The starting design was a 66-residue minibinder directed at a nuclear transport factor 2 family protein from Pseudomonadota.

Target: MMSKWRWLLTTICAGCSGLLLAAEPDWQAQLRAQADRWDKAIVARQATEIEANMSEDFRQIDSAGGTRDGQAFLVAILDPKLQIDPYTVEDFDIRRYGDVALLSGRTQMTGHYDGAAFSSHYRYIDVYALQDGQWRVVSVQITPVRE

Starting design: DEEESNLSRLVRLLDFLMMFGNFDEISIEAIKNDDDDTYTVILTNRNGDTVYAVTISKEELEELLQ

Here is the predicted structure of the unmutated complex.
């Protein structure tokens, strides 16, 4: 009487984790992780890590329509008066077109500049290019989200 | 190292806020202080919180408004 239900227990557990959790493509997972590390390096003010992610011809377009090259961007991000709080990205989207990838999301950023608290809600696009087997961010742009 | 004036600090803050496109989130007032020829410039957010305050001279305020 006790041997017939035991085989039911041995059948149940075998396959749950591998077949239902299909991984995203390797390139997408790598680039998502790379972008996350860049964001964290910016908050942590890790100059070497920030610069290593950027192409030589990197350009920022800011919300006022101004532009900065990579050096000017680094100076602005590393301004000793600037403190950026840890932030998350909502509505993250990643699209690939050959050796170019478009990363977008929406950020509610907070921090302090020269002791003044600020809050910025924006949608961004970060354009990555595959250069010598490495993804590098080549252009970033933000658009304020109005309500 | 030349110490940055209060006017220069205020101008840099305003430029920073403009770059992020949320300048409509900030109101600016200048209030004359009773005890000298200075003004307290106050920045408040949409909730009415003071986020920055700095004292500048009458001459500095006039320069800012030009």
């Amino acid at each position: 009487m006790m041997s017939k239900w035991r085989w039911l227990l041995t059948t149940i557990c075998a396959g749950c984790s591998g077949l239902l959790l299909a991984a995203e493509p390797d390139w997408q997972a790598q680039l998502r992780a790379q972008a996350d590390r860049w964001d964290k390096a910016i908050v942590a003010r890790q100059a070497t890590e920030i610069e290593a992610n950027m192409s030589e011809d990197f350009r920022q377009i800011d919300s006022a329509g101004g532009t900065r090259d990579g050096q000017a961007f680094l100076v602005a991000i590393l301004d000793p008066k600037l403190q950026i709080d840890p932030y998350t990205v909502e509505d993250f989207d990643i699209r690939r077109y050959g050796d170019v990838a478009l990363l977008s999301g929406r950020t509610q950023m907070t921090g302090h500049y020269d002791g003044a608290a600020f809050s910025s809600h924006y949608r961004y696009i970060d354009v990555y290019a595959l250069q010598d087997g490495q993804w590098r961010v080549v252009s970033v742009q933000i658009t304020p989200v109005r309500e | 190292d030349e110490e940055e004036s209060n006017l220069s600090r205020l101008v840099r803050l305003l430029d920073f806020l403009m770059m992020f496109g949320n300048f409509d989130e900030i109101s600016i007032e200048a209030i004359k202080n009773d005890d000298d020829d200075t003004y307290t410039v106050i920045l408040t957010n949409r909730n009415g919180d003071t986020v920055y305050a700095v004292t500048i001279s009458k001459e500095e305020l006039e320069e800012l408004l030009q």

All structures and effects on binding described here were computed, not measured, and may be mistaken.

The binder sat mainly on its first helix, with L13 against target Y113 and A116, F16 against target L82, Y113 and F118, M19 against target R68, and F20 against target M109. The following loop hydrogen-bonded to target S63 and S120, while Y52, on the binder's third strand, reached target D114 and A116. Target K81 formed a salt bridge with binder E4 and lay near binder R9 and R12. Each step compared a binder variant with the reference, the best design up to that point.

## Step 1: R9H

R9H underperformed the reference by a wide margin in silico. Removing the arginine's positive charge from beside target K81 might have been expected to ease repulsion, but the variant had no reliable pose. The contacts did not explain the loss.

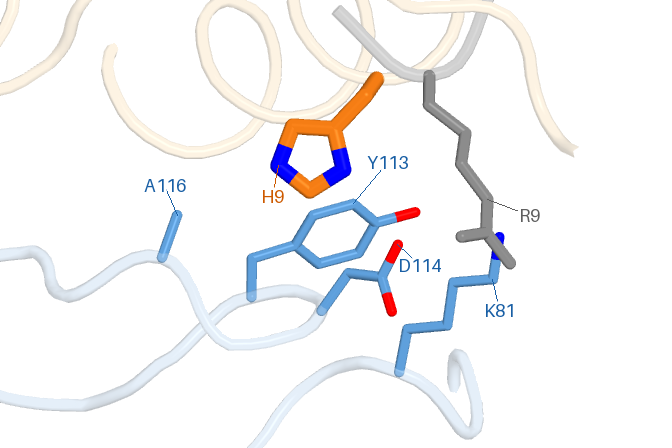
R9H near target K81, Y113, D114 and A116, with the old side chain gray, the new one orange and target residues blue. In every panel, a dashed line is a polar contact in that particular model; some don't hold up in repeat predictions, and the text doesn't count them.

## Step 2: R9E

R9E also fell far short in silico. Glutamate could in principle have paired with target K81, yet again no dependable pose emerged. The arginine apparently contributed something that its proximity to a like charge did not reveal.

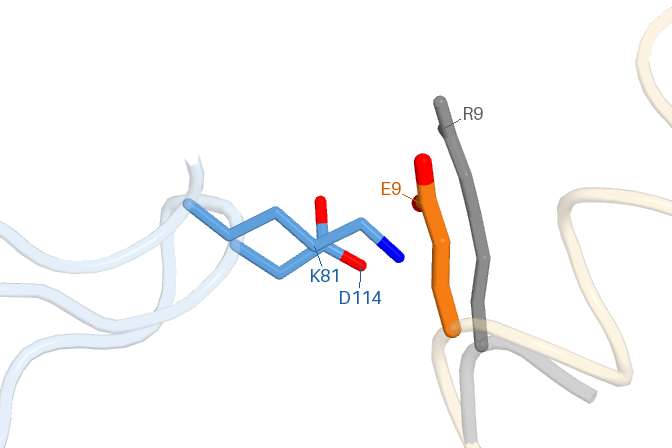
R9E laid onto the earlier design's pose, with target K81 and D114.

## Step 3: F16I

F16I performed on a par with the reference in silico. The smaller isoleucine kept the helix's contacts with target L82 and Y113 but lost F118. Backbone hydrogen bonds appeared from binder D15 to target R68 and from binder M18 to target S63, while binder G21 lost its bond to S63, perhaps an even trade.

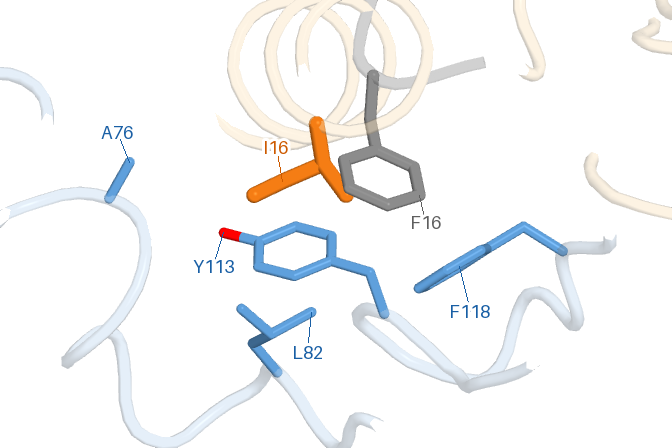
F16I with target A76, L82, Y113 and F118.

## Step 4: Y52S

With Y52S, the design underperformed in silico. The tyrosine had hydrogen-bonded to target D114 and rested against D114 and A116. Serine made no lasting contact, probably because it was too short to reach them.

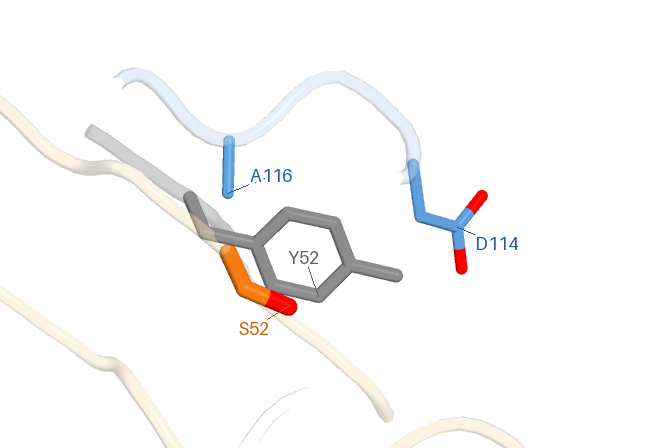
Y52S with target D114 and A116.

## Step 5: F16S

F16S underperformed in silico. Phenylalanine had lain against target L82, Y113 and F118, whereas the serine variant could not be placed with confidence. A small polar residue seemed a poor match for this hydrophobic patch.

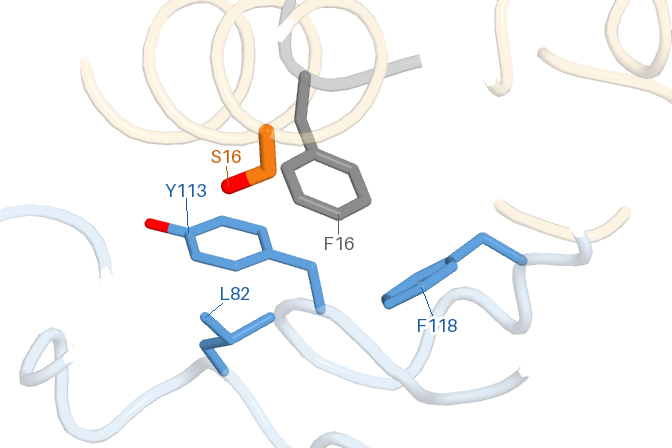
F16S with target L82, Y113 and F118.

## Step 6: R12K+V51I

R12K+V51I outperformed the reference in silico and took its place. Binder K12 remained near target K81 but added packing against Y113, plausibly through its aliphatic stem. On the third strand, I51 only grazed target G115, A116 and A117, as valine had. Neither replacement was tested alone, so the credit could not be divided.

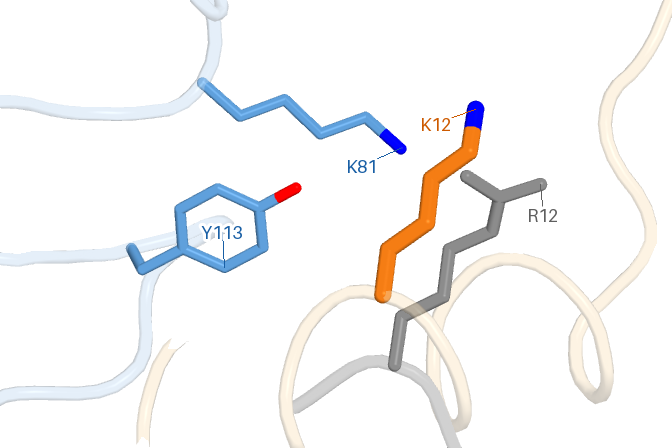
R12K with target K81 and Y113.

## Step 7: F16M

In silico, F16M matched the reference. Methionine retained target L82 and Y113 and reached A76 in place of F118, while binder F20 gained contacts with target L82, I84 and F118. A flexible hydrophobic chain thus seemed an adequate substitute for the ring.

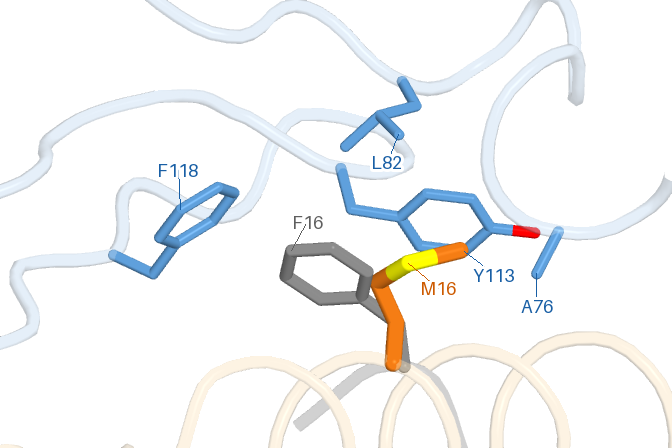
F16M with target A76, L82, Y113 and F118.

## Step 8: N22A

N22A outperformed in silico and was carried forward. In the reference, this loop asparagine had leaned on target P144; alanine merely brushed target F118, S119 and S120. Binder L17 took over contact with F118 from F16, which gained target A76 and D79. The smaller residue may have let the helix settle more favorably.

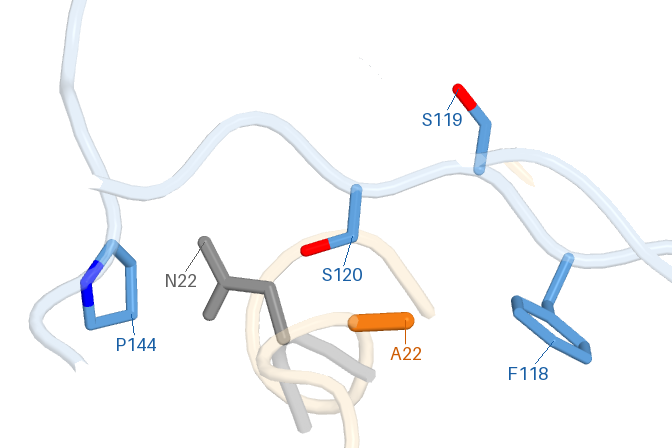
N22A with target F118, S119, S120 and P144.

## Step 9: I51H

I51H underperformed sharply in silico. Histidine lost even the faint contact that isoleucine had made with target G115 to A117, and the helix contacts gained in step 8 disappeared. Position 51 may have mattered through the binder's own fold, since β-branched residues suit strands.

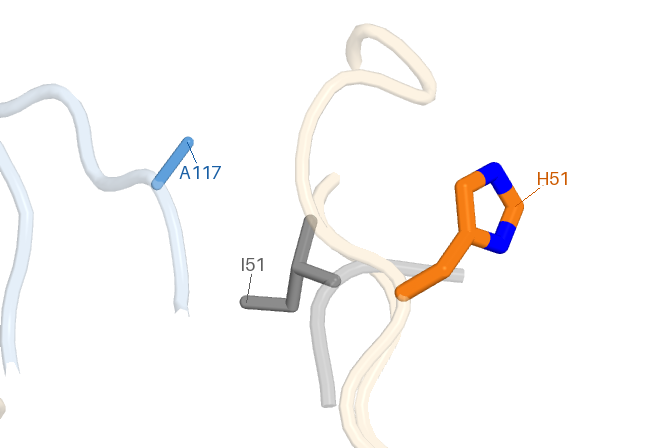
I51H with target A117.

## Step 10: E25K

E25K made no appreciable difference in silico. The loop glutamate had scarcely met target S119, whereas lysine lay against S120. Binder D24 lost its salt bridge to target R146, possibly cancelling any benefit.

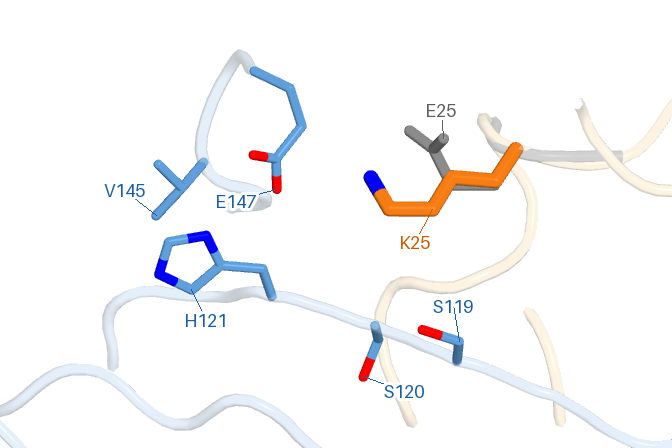
E25K with target S119, S120, H121, V145 and E147.

## Step 11: F16I

F16I, now alongside R12K+N22A+V51I, outperformed in silico and became the reference. Isoleucine kept target L82 and Y113 while giving up A76 and D79, and binder M19 exchanged packing on target Q60 for a backbone hydrogen bond. Unlike in step 3, the phenylalanine had already ceded target F118 to binder L17, so shrinking it may have cost less.

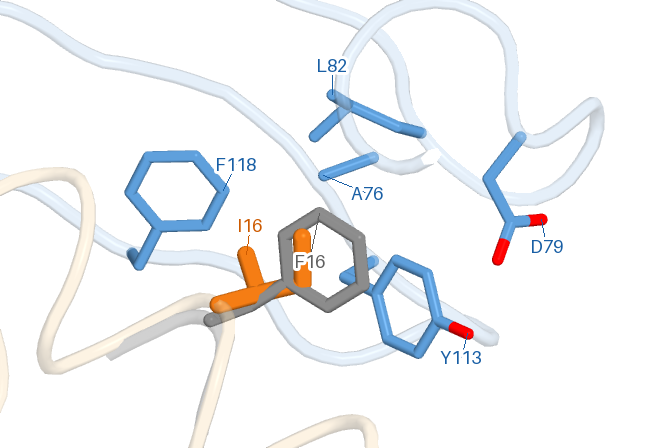
F16I with target A76, D79, L82, Y113 and F118.

## Step 12: L13H

The L13H variant underperformed in silico. Histidine retained target Y113 but not A116, and binder K12, I16 and F20 lost contact with target Y113, L82 and I77, respectively. The polar ring appeared to loosen packing along the helix.

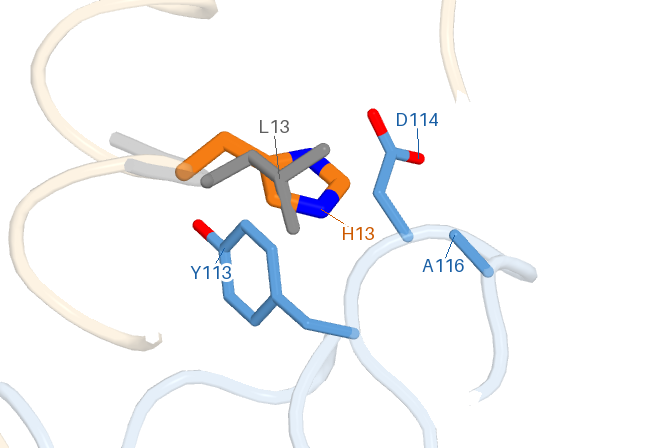
L13H with target Y113, D114 and A116.

## Step 13: L17F+E25K

L17F+E25K came out level with the reference in silico. Phenylalanine met target F118 as leucine had, and K25 again lay against target S120. Binder I16 traded target L82 for A76, while binder L13 lost target A116 and binder D15 its bond to target R68. The larger ring brought no evident advantage in this pairing.

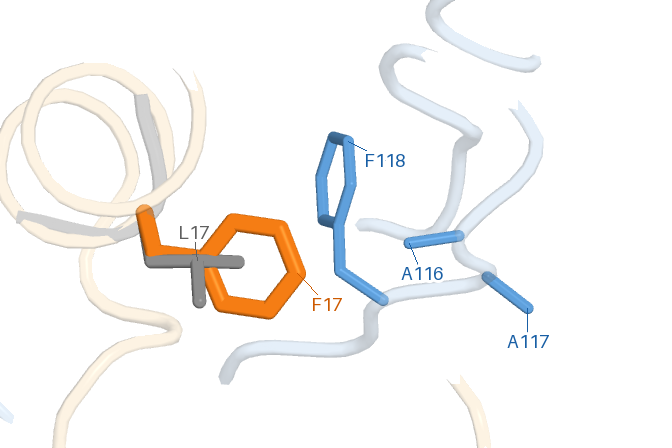
L17F with target A116, A117 and F118.

## Step 14: M19N

M19N underperformed heavily in silico. Methionine had spanned target R68, F73, A76 and I77. Asparagine hydrogen-bonded to target Q60 but packed only against R68, and binder F20 also lost I77. A new bond from binder G21 to target S120 apparently could not offset the lost hydrophobic contact.

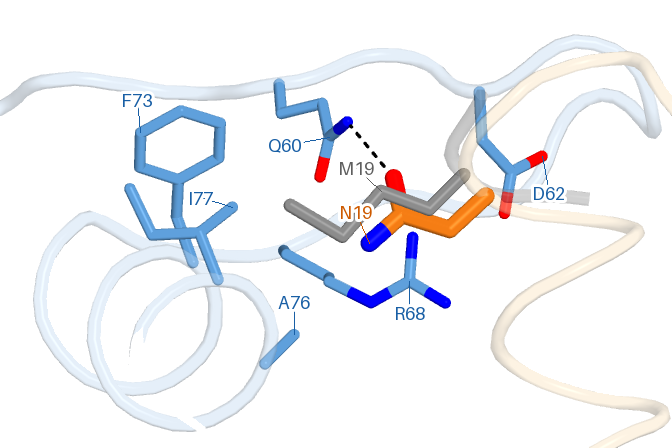
M19N with target Q60, D62, R68, F73, A76 and I77.

## Step 15: M19V+F20K

For M19V+F20K, the result was severe underperformance in silico. Valine, although hydrophobic, no longer reached target F73, A76 or I77. Lysine kept target I84, M109 and F118 but lost I77 and L82, and brought a charge into nonpolar surroundings. Either replacement, or both, could have been responsible.

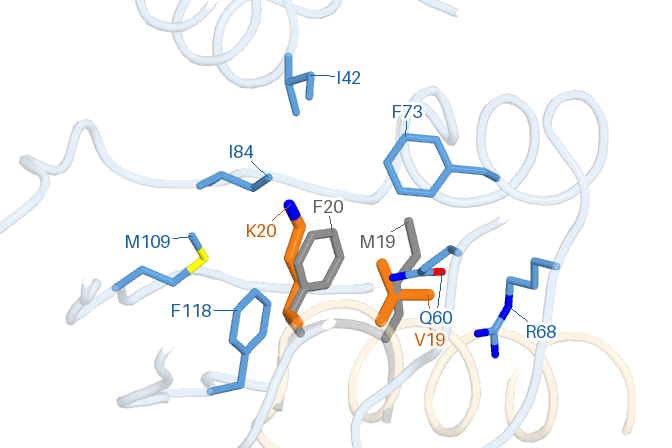
M19V+F20K with target I42, Q60, R68, F73, I84, M109 and F118.

## Step 16: Y52W

Y52W neither outperformed nor underperformed in silico. Tryptophan preserved the packing on target D114 and A116 and hydrogen-bonded to the backbone of D114. Taken with Y52S, this suggested that a large aromatic side chain able to donate a hydrogen bond suited the position.

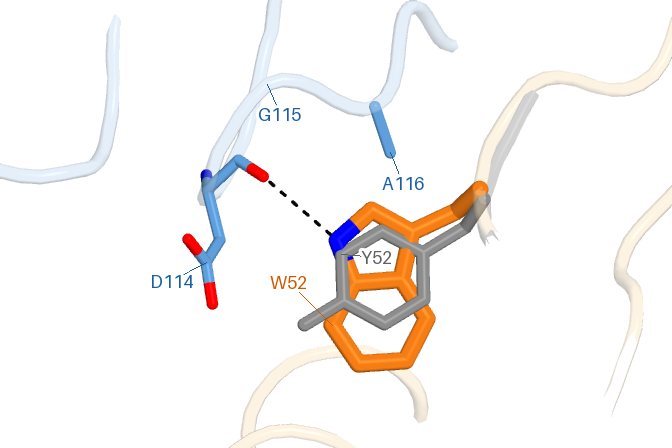
Y52W with target D114, G115 and A116.

## Step 17: D15Y+F20R

D15Y+F20R greatly underperformed in silico. In place of the aspartate's backbone bond to target R68, tyrosine both hydrogen-bonded to R68 and lay against it and A76. Arginine kept target M109 and F118 but lost I77, L82 and I84. A charge at position 20 was again a plausible cause, although its effect was not isolated.

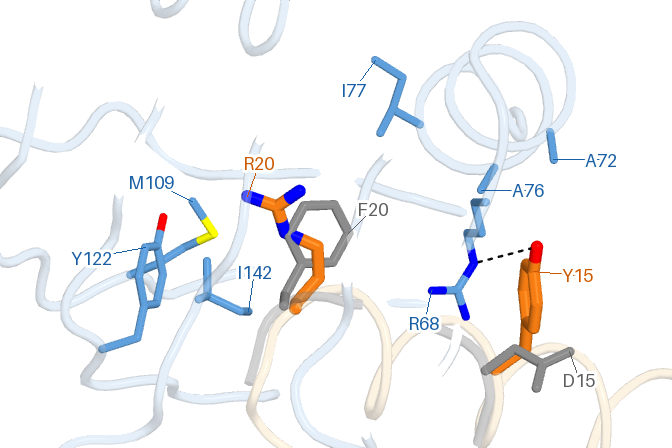
D15Y+F20R with target R68, A72, A76, I77, M109, Y122 and I142.

## Step 18: F20L+T40E

F20L+T40E held even with the reference in silico. Leucine kept target I84, M109 and F118 and the backbone bond to S120, while position 40, on the second strand, made no persistent target contact before or after. Leucine lost target I77 and L82 just as lysine had, hinting that nonpolar character mattered more here than reach.

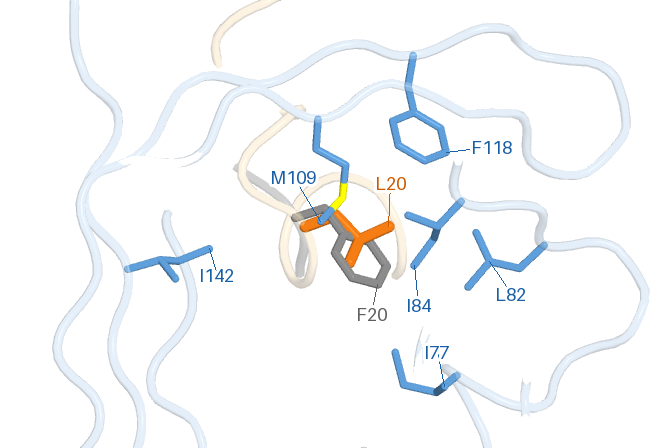
F20L with target I77, L82, I84, M109, F118 and I142.

## Step 19: I51Y

I51Y underperformed by a large margin in silico. Tyrosine rested on target A116, which isoleucine had only skimmed, and binder I16 gained target F118. These added contacts did not account for the decline. As with histidine, a ring may have fitted the binder's strand poorly.

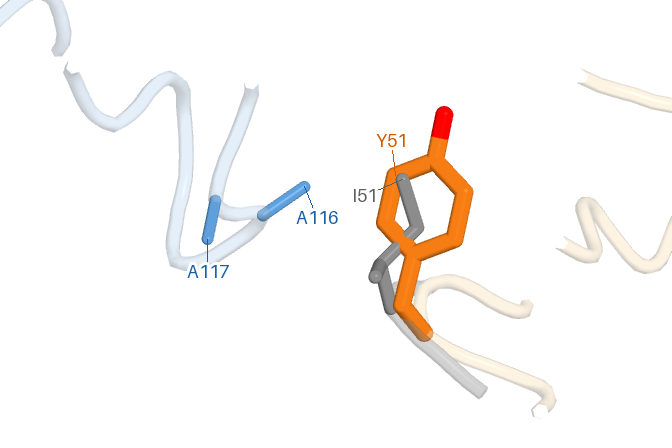
I51Y with target A116 and A117.

## Final design and target preferences

The best design was the reference from step 11, carrying R12K+F16I+N22A+V51I. It far outperformed the starting design in silico, and its interface was predicted with confidence.

Final design: DEEESNLSRLVKLLDILMMFGAFDEISIEAIKNDDDDTYTVILTNRNGDTIYAVTISKEELEELLQ

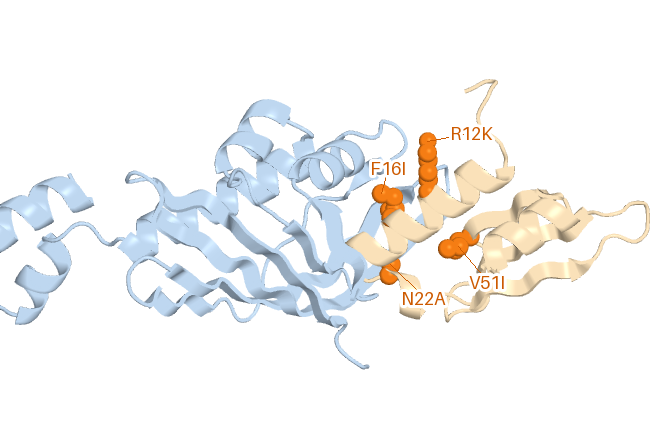
The whole final complex, with the target pale blue, the binder pale orange and side chains that differ from the start as orange spheres.

The predictions favored a binder helix presenting a hydrophobic face to the target: leucine at 13 against Y113 and A116, isoleucine at 16 against L82 and Y113, and leucine or phenylalanine at 17 against F118. They favored a long methionine at 19, reaching target F73, A76 and I77, and phenylalanine or leucine at 20, against target I84, M109 and F118. Backbone hydrogen bonds to target Q60, S63, R68 and S120 accompanied this packing. Around it, the preferred binder residues were arginine at 9, a small alanine at 22, tyrosine or tryptophan at 52 beside target D114, and the pairing of lysine at 12 with isoleucine at 51.

The predictions disfavored polar residues at binder positions 13, 16 and 19, rings at 51, a short side chain at 52, and histidine or glutamate at 9, despite the neighboring target K81. Positive charge at 20 was probably also unfavorable, although it was tested only in combination.